# Fitting a minibinder to a bacterial SH3 domain-containing protein

The target is an SH3 domain-containing protein from Alphaproteobacteria, possibly just one domain of it.

Target sequence: MHYTVTRGWTATYSAPIEVRVGEKLVLSGKEDEWDGHRWLWARSEAGGEGWVPDSLPVSSEGTTVARETYSAMELTCIPGELVTGLRQTHGWILCRRETGQVGWVPRSCLAKYQEELVREVF

Its binding site is rich in tryptophan. W9, W34, W39, W41, W51 and W92 offer broad rings to pack against, with acidic D32 and D35 at one edge and basic R7 at another.

The binder is a helical protein of 66 residues.

Starting sequence: SRMYAEMQRHLLRMWTNVKNMSPEEFAAERQEFNRMMAEHAGDFSEEQAAEIYEKMRKIERIFRSQ

Structure prediction before any mutation:
């Protein structure tokens, strides 16, 4: 799915939490709700921490682990850019810009791009 | 409104970055929030303003709990 950026987003400058599937997560017990989505405060073995989707942590054999590979990295983008949506969760879309850079953008900053006009226009 | 969307983006950015804010940075962001509310409050419904202030209070609570 392609999107046009309609409102700019500036990535949070921080060391975002990043984990691979099966990696241990330490939950602080802090949680929050933002726009109807539940987030949990987590720390990875590598030391990154932050809000993660409540669907990410799962109990496995008495240990809390990441159920999938996840990065909290955000994408800085400006209005008019074309990006490819890779997945969506919790009000965010994981986007790839034309240069190949990948990161999350709030869905409210994006509009679906109309289907490419077919050969008759080009 | 456009200003409501801008305020929502400001709050979202604060919320996502709250763990990385120094007291000085947080004070600056709160000051900017106050400026935007003072300048643009007429652009918000009562319900929108209540939501905006509730979100700011949540962010402050998180900041102080560190």
């Amino acid at each position: 799915m392609h999107y046009t950026v309609t409102r700019g987003w500036t990535a949070t400058y921080s060391a975002p939490i990043e984990v691979r599937v099966g990696e241990k997560l330490v939950l602080s017990g802090k949680e929050d709700e933002w726009d109807g989505h539940r987030w949990l405060w987590a720390r990875s073995e590598a030391g990154g921490e932050g809000w993660v989707p409540d669907s990410l942590p799962v109990s496995s054999e008495g240990t809390t682990v990441a159920r999938e590979t996840y990065s909290a990295m955000e994408l800085t983008c400006i209005p008019g850019e074309l990006v490819t949506g890779l997945r969506q969760t919790h009000g965010w879309i994981l986007c790839r810009r034309e240069t190949g850079q990948v990161g999350w953008v709030p869905r409210s900053c994006l509009a679906k791009y109309q289907e490419e006009l077919v050969r008759e226009v080009f | 409104s456009r200003m409501y969307a801008e305020m929502q983006r400001h709050l979202l950015r604060m919320w996502t970055n709250v763990k990385n804010m120094s007291p000085e940075e947080f004070a600056a962001e709160r000051q900017e929030f106050n400026r935007m509310m003072a300048e643009h409050a007429g652009d918000f419904s009562e319900e929108q303003a209540a939501e905006i202030y509730e979100k700011m209070r949540k962010i402050e609570r998180i900041f102080r709990s560190q």

Its first helix lays L11, L12, W15 and T16 against the target's tryptophans, the following loop reaches target W41, and its third helix faces the acidic edge.

Every structure and every effect on binding described here comes from calculation, not from measurement. Each mutant is made from, and compared with, the template, meaning the best binder so far. The starting design is the first template.

## The acidic edge

What happens with K to L at position 58 and I to G at position 62, both in the third helix?

Prediction: The pair is expected to hurt. K58 forms a salt bridge with target D32 and a hydrogen bond to the backbone of target E33, and leucine's side chain can make neither. I62 only grazes the target, but glycine may loosen the helix. The mutant cannot be placed reliably on the target, so these reasons are inferences.

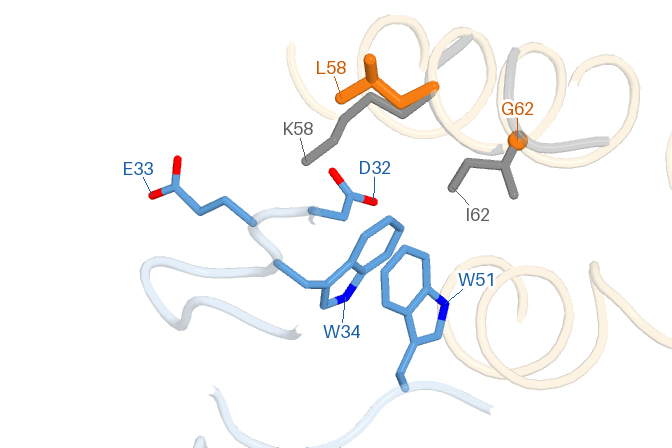
K to L at position 58 and I to G at position 62 are laid onto the template's pose, with old side chains gray, new ones orange and target D32, E33, W34 and W51 blue. In every panel, a dashed line is a polar contact in that particular model; the text counts only contacts that most of the models share.

In the same helix, what about E to I at position 51 with K to N at position 55?

Prediction: The calculation disfavors this mutant, and its pose is uncertain. Removing E51 could ease repulsion from target D35, but K55 pairs with that aspartate and rests on target W34. Short, neutral asparagine probably fills neither role.

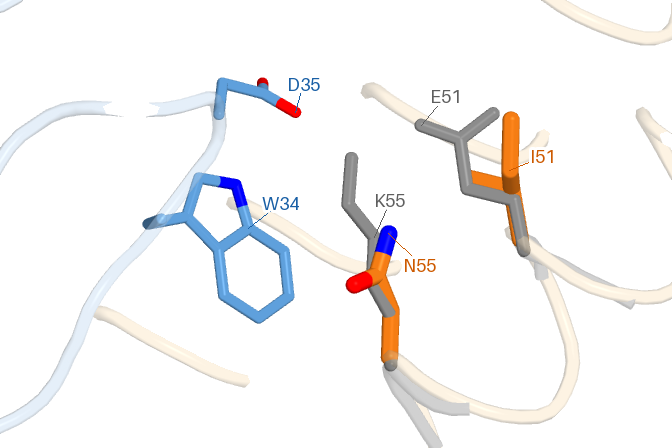
E to I at position 51 and K to N at position 55, on the template's pose beside target W34 and D35.

## Across the tryptophan surface

How do R to E at position 13 and K to L at position 19 fare?

Prediction: They underperform in silico. In the template, first-helix R13 lies against target W9 and loop residue K19 against target W41. No dependable pose emerges, but long, positive side chains often suit aromatic rings, and both are lost.

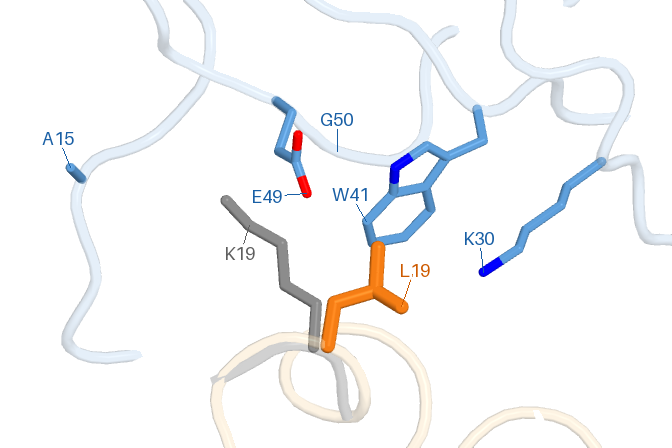
K to L at position 19, on the template's pose near target K30, W41 and E49.

Suppose R to T at position 13 comes with I to R at position 62?

Prediction: Binding is less likely, by the model, which finds no clear pose. Threonine may fall short of target W9, while arginine puts a charge where isoleucine skims target D32 and W51. Either could be responsible.

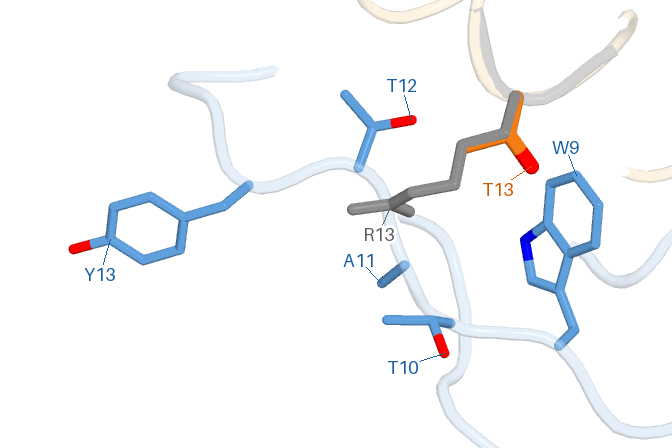
R to T at position 13, on the template's pose near target W9, T12 and Y13.

What follows from K to Y at both positions 55 and 58?

Prediction: The mutations are predicted to destabilize the complex. Tyrosines could in principle pack against target W34, but they cannot keep the salt bridges to target D35 and D32. That is a plausible cost, although the new contacts are unresolved.

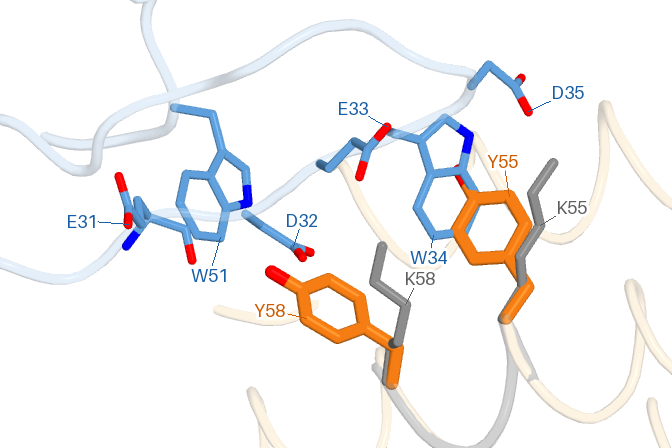
K to Y at positions 55 and 58, on the template's pose by target D32, W34 and D35.

And R to W at position 2 with K to D at position 19?

Prediction: This combination is expected to hurt. Replacing R2, early in the first helix, removes a like charge near target R7. Aspartate, however, lacks the long chain that K19 lays on target W41, which may outweigh any relief. The pose is too uncertain to tell.

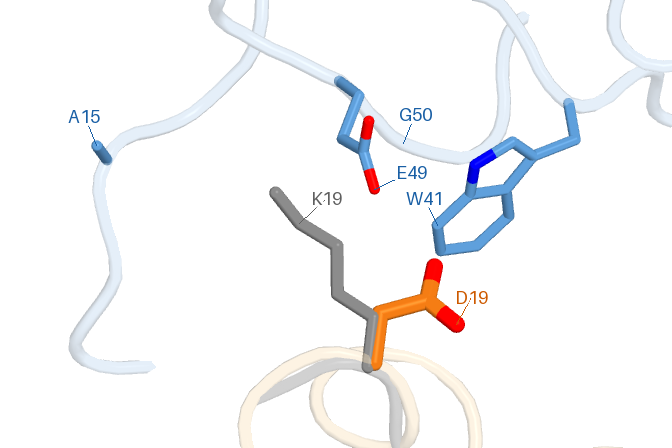
K to D at position 19, on the template's pose near target W41 and E49.

How does the site take L to F at position 12 with K to N at position 55?

Prediction: The mutant underperforms in silico and has no settled placement. Binder L12 nestles among target W9, W34, W92 and P106, where a rigid ring may not fit. Asparagine also gives up the salt bridge to target D35.

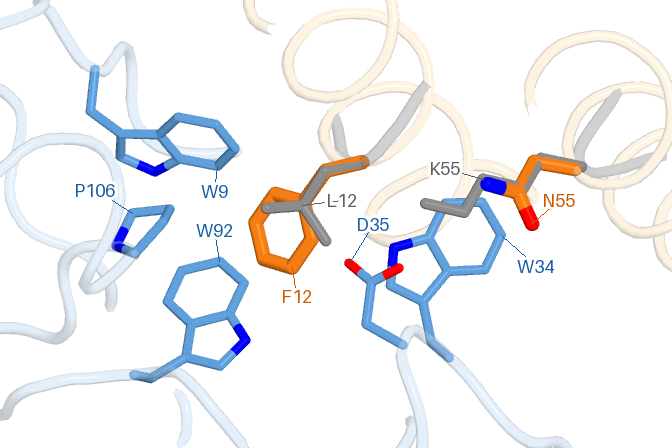
L to F at position 12 and K to N at position 55, on the template's pose among target W9, W34, D35 and W92.

What comes of R to V at position 9 with K to E at position 58?

Prediction: They are disfavored by the calculation. First-helix R9 stretches across target R7, W9 and C109 and hydrogen bonds to the backbone of target G8. Without a trustworthy pose we can only infer that valine is too short, or that target D32 repels the glutamate.

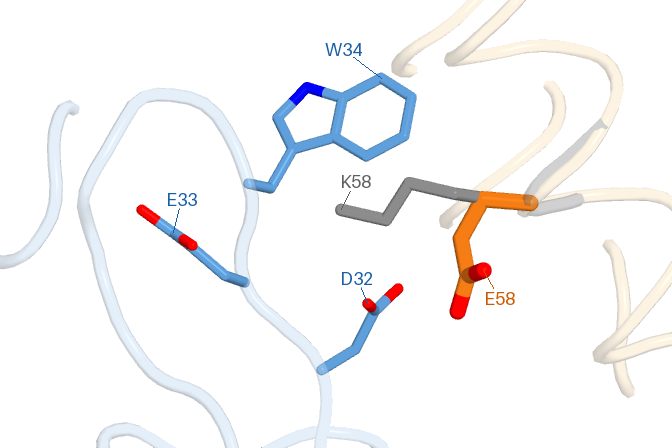
K to E at position 58, on the template's pose beside target D32, E33 and W34.

What if K to L at position 58 is paired with I to N at position 62?

Prediction: The model makes this mutant less likely to bind and leaves its orientation in doubt. Leucine again forfeits the polar links to target D32 and E33, and asparagine may suit the helix poorly.

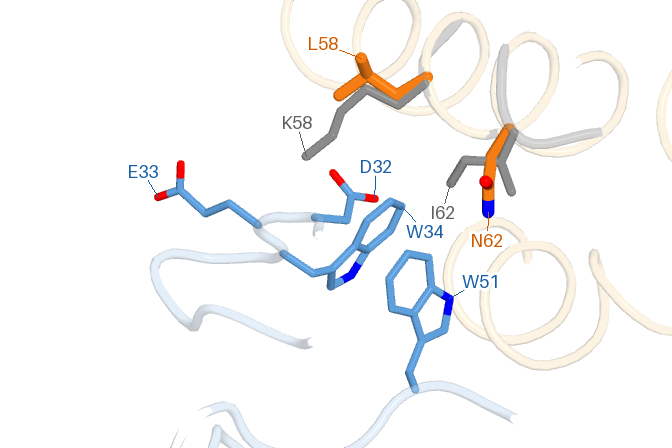
K to L at position 58 and I to N at position 62, on the template's pose near target D32, E33 and W51.

In the first helix, what do L to Y at position 11 and T to V at position 16 do?

Prediction: They are predicted to destabilize the complex. L11 touches target W34, and T16 touches target W92. Tyrosine might crowd the first contact, while valine keeps threonine's shape but loses its hydroxyl. No reliable structure distinguishes these possibilities.

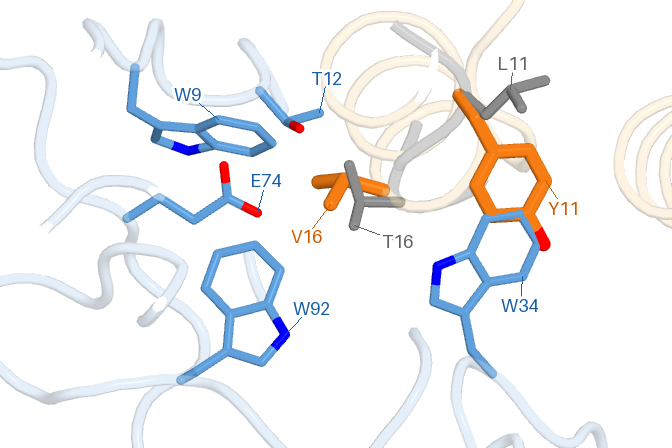
L to Y at position 11 and T to V at position 16, on the template's pose near target T12, W34 and W92.

How about R to W at position 2 with K to R at position 58?

Prediction: The pair underperforms in silico, so the starting design remains the template. The charges look reasonable, as a positive group stays near target D32 and one is removed near target R7. With the pose unresolved, the contacts do not explain this result.

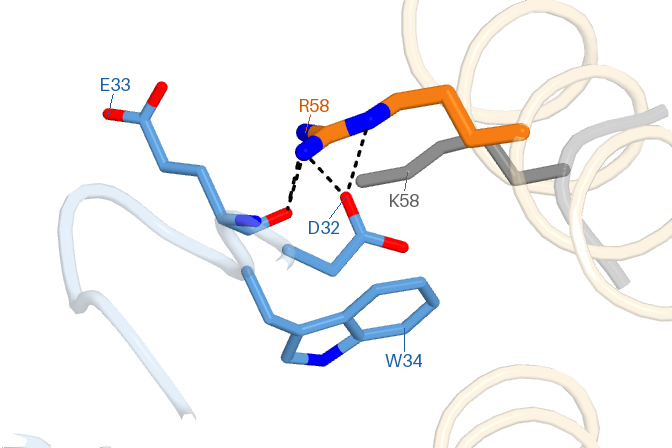
K to R at position 58, with target D32, E33 and W34.

## The binder's loop and neighboring helices

What is the effect of N to L at position 20 with S to A at position 65?

Prediction: The calculation strongly favors this mutant, and it becomes the template. In the loop, N20 touches target S14, whereas L20 packs against target Y13, W41 and E49. Binder T16 also trades target W92 for T12 and Y13, gaining a backbone hydrogen bond to the latter. In the third helix, position 65 only brushes target K30 before and after. A nonpolar leucine covering aromatic surface is a plausible explanation, but alanine may also steady the helix, and neither mutation is tested alone.

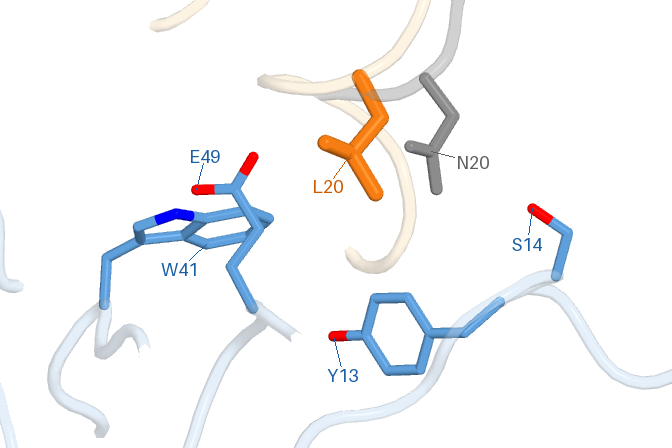
N to L at position 20, with target Y13, S14, W41 and E49.

On this template, what do L to M at position 12 and I to F at position 59 bring?

Prediction: They are expected to hurt badly, and no convincing pose remains. Binder L12 and third-helix I59 both press on target W34, with L12 also meeting target W9, W92 and P106. Both replacements are hydrophobic, which suggests that shape matters here too.

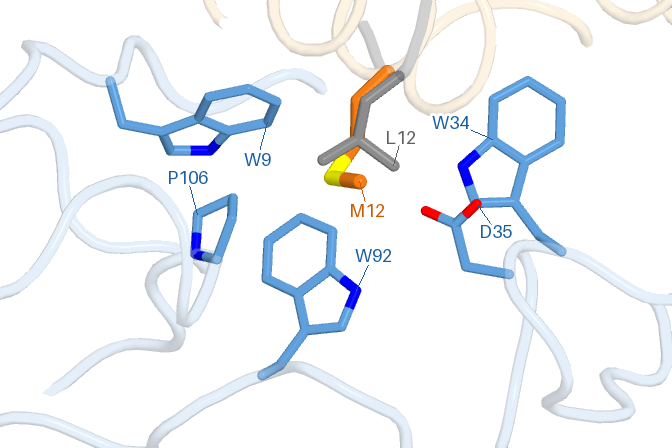
L to M at position 12, on the template's pose among target W9, W34, W92 and P106.

What about W to R at position 15 with L to N at position 20?

Prediction: Binding is far less likely, by the model. Binder W15 sits among target W34, W39 and W51 and hydrogen bonds to target D32 and W51. Arginine probably cannot reproduce that fit, and asparagine removes the leucine covering target Y13 and W41. The pose is uncertain, and the two effects cannot be separated.

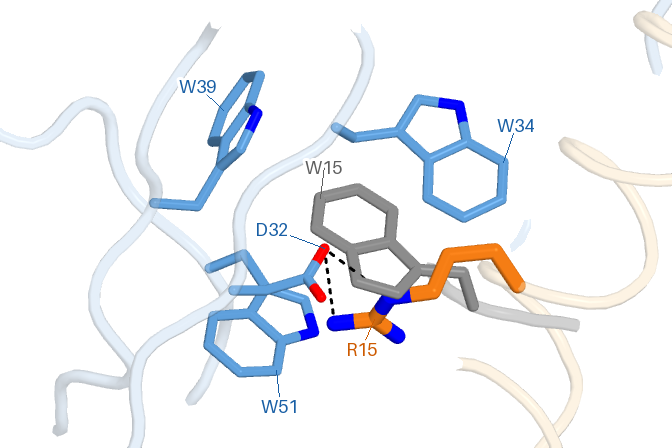
W to R at position 15, with target D32, W34, W39 and W51.

How do K to Y at position 19 and I to M at position 62 fare?

Prediction: They are predicted to stabilize the complex greatly, and both join the template. K19 contacts target W41, while Y19 keeps that contact and extends to target K30 and W51. I62 rests on target D32 in the outgoing template, and M62 reaches target W51 as well. A broad ring and a flexible nonpolar chain appear to close around the same tryptophan, so the credit belongs to the pair.

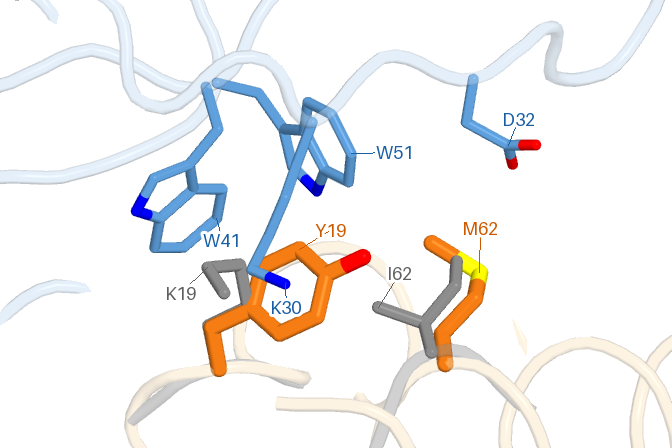
K to Y at position 19 and I to M at position 62, with target K30, D32, W41 and W51.

## The flanks of the site

What happens with E to D at position 6 and K to Q at position 58?

Prediction: The calculation disfavors them. Neither acid at position 6, in the first helix, holds a lasting contact with the target. Q58 preserves lysine's packing on target D32 and W34 and its bond to the backbone of target E33, but the salt bridge to D32 becomes a hydrogen bond. This hints that the charge matters, though position 6 could contribute.

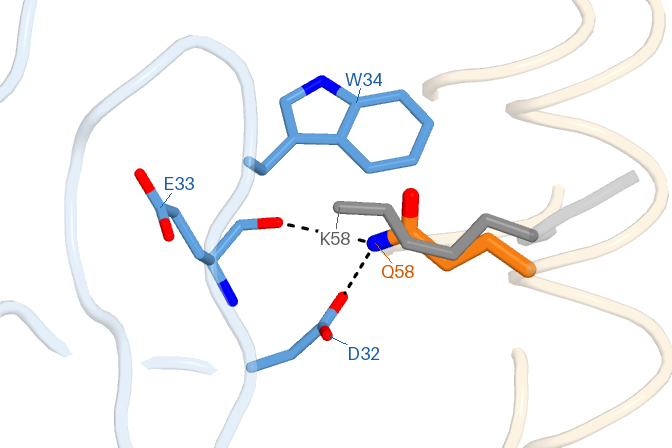
K to Q at position 58, with target D32, E33 and W34.

In the loop, what follows from Y to N at position 19 and L to H at position 20?

Prediction: The mutant underperforms by a wide margin in silico. N19 keeps target W41 but loses K30 and W51, and H20 retains only target Y13. Binder W15 loses its backbone hydrogen bond to target W51. New packing by binder W15 on target D32 and binder T16 on target W92 apparently cannot offset a more polar loop that covers less aromatic surface.

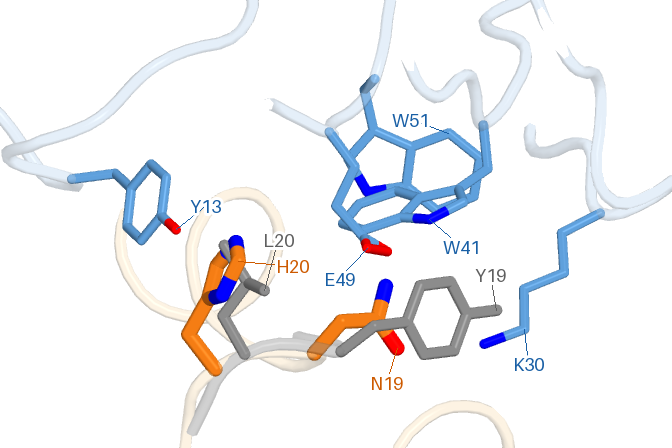
Y to N at position 19 and L to H at position 20, with target Y13, K30, W41, E49 and W51.

And R to Y at position 9 with Y to A at position 19?

Prediction: The pair is predicted to destabilize the complex severely. Y9 keeps arginine's contacts with target R7, G8 and W9 and adds target C109. A19, however, leaves target K30, W41 and W51 and merely grazes target Y13. Binder T16 and L20 gain packing, while binder L12 loses target W92. The missing ring at position 19 is a likely cause, but it is not isolated.

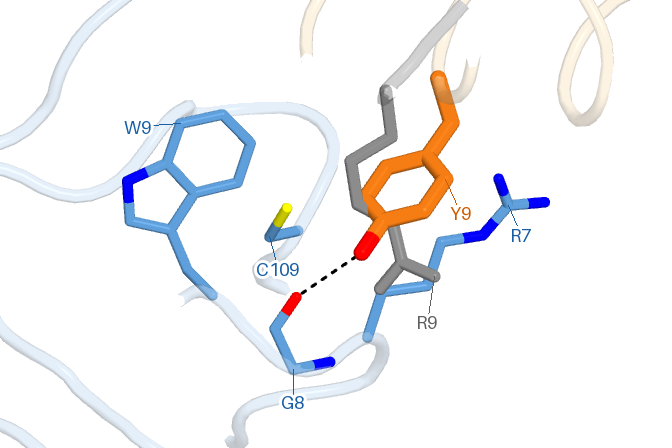
R to Y at position 9, with target R7, G8, W9 and C109.

## The whole interface

The best design carries K to Y at position 19, N to L at position 20, I to M at position 62 and S to A at position 65. It far outperforms the start in silico, and its interface is modelled with confidence.

Final sequence: SRMYAEMQRHLLRMWTNVYLMSPEEFAAERQEFNRMMAEHAGDFSEEQAAEIYEKMRKIERMFRAQ

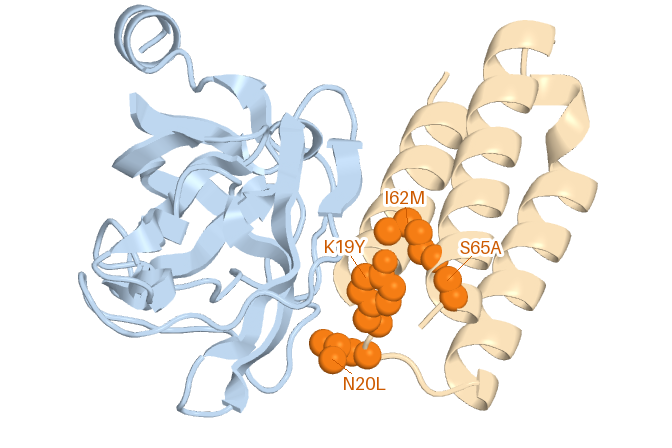
The final complex, with the target pale blue, the binder pale orange and side chains that differ from the start as orange spheres.

What does this target want from a binder? Because the mutations come in pairs, preferences at single positions are inferences. In the first helix, the predictions favor a closely fitted hydrophobic center, with L11 on target W34, L12 among target W9, W34, W92 and P106, and W15 against target W34, W39 and W51. Alongside, the binder's long R9 and R13 cover target W9, and its T16 meets target T12 and Y13.

In the loop, they favor an aromatic residue at position 19 and a nonpolar one at position 20, together covering target Y13, W41 and W51. In the third helix, they favor isoleucine at 59 on target W34, methionine at 62 reaching target W51, and lysines at 55 and 58 paired with target D35 and D32.

The predictions argue against replacing those lysines, even with arginine at 58, against reshaping the hydrophobic center, and against small or strongly polar side chains at positions 19 and 20.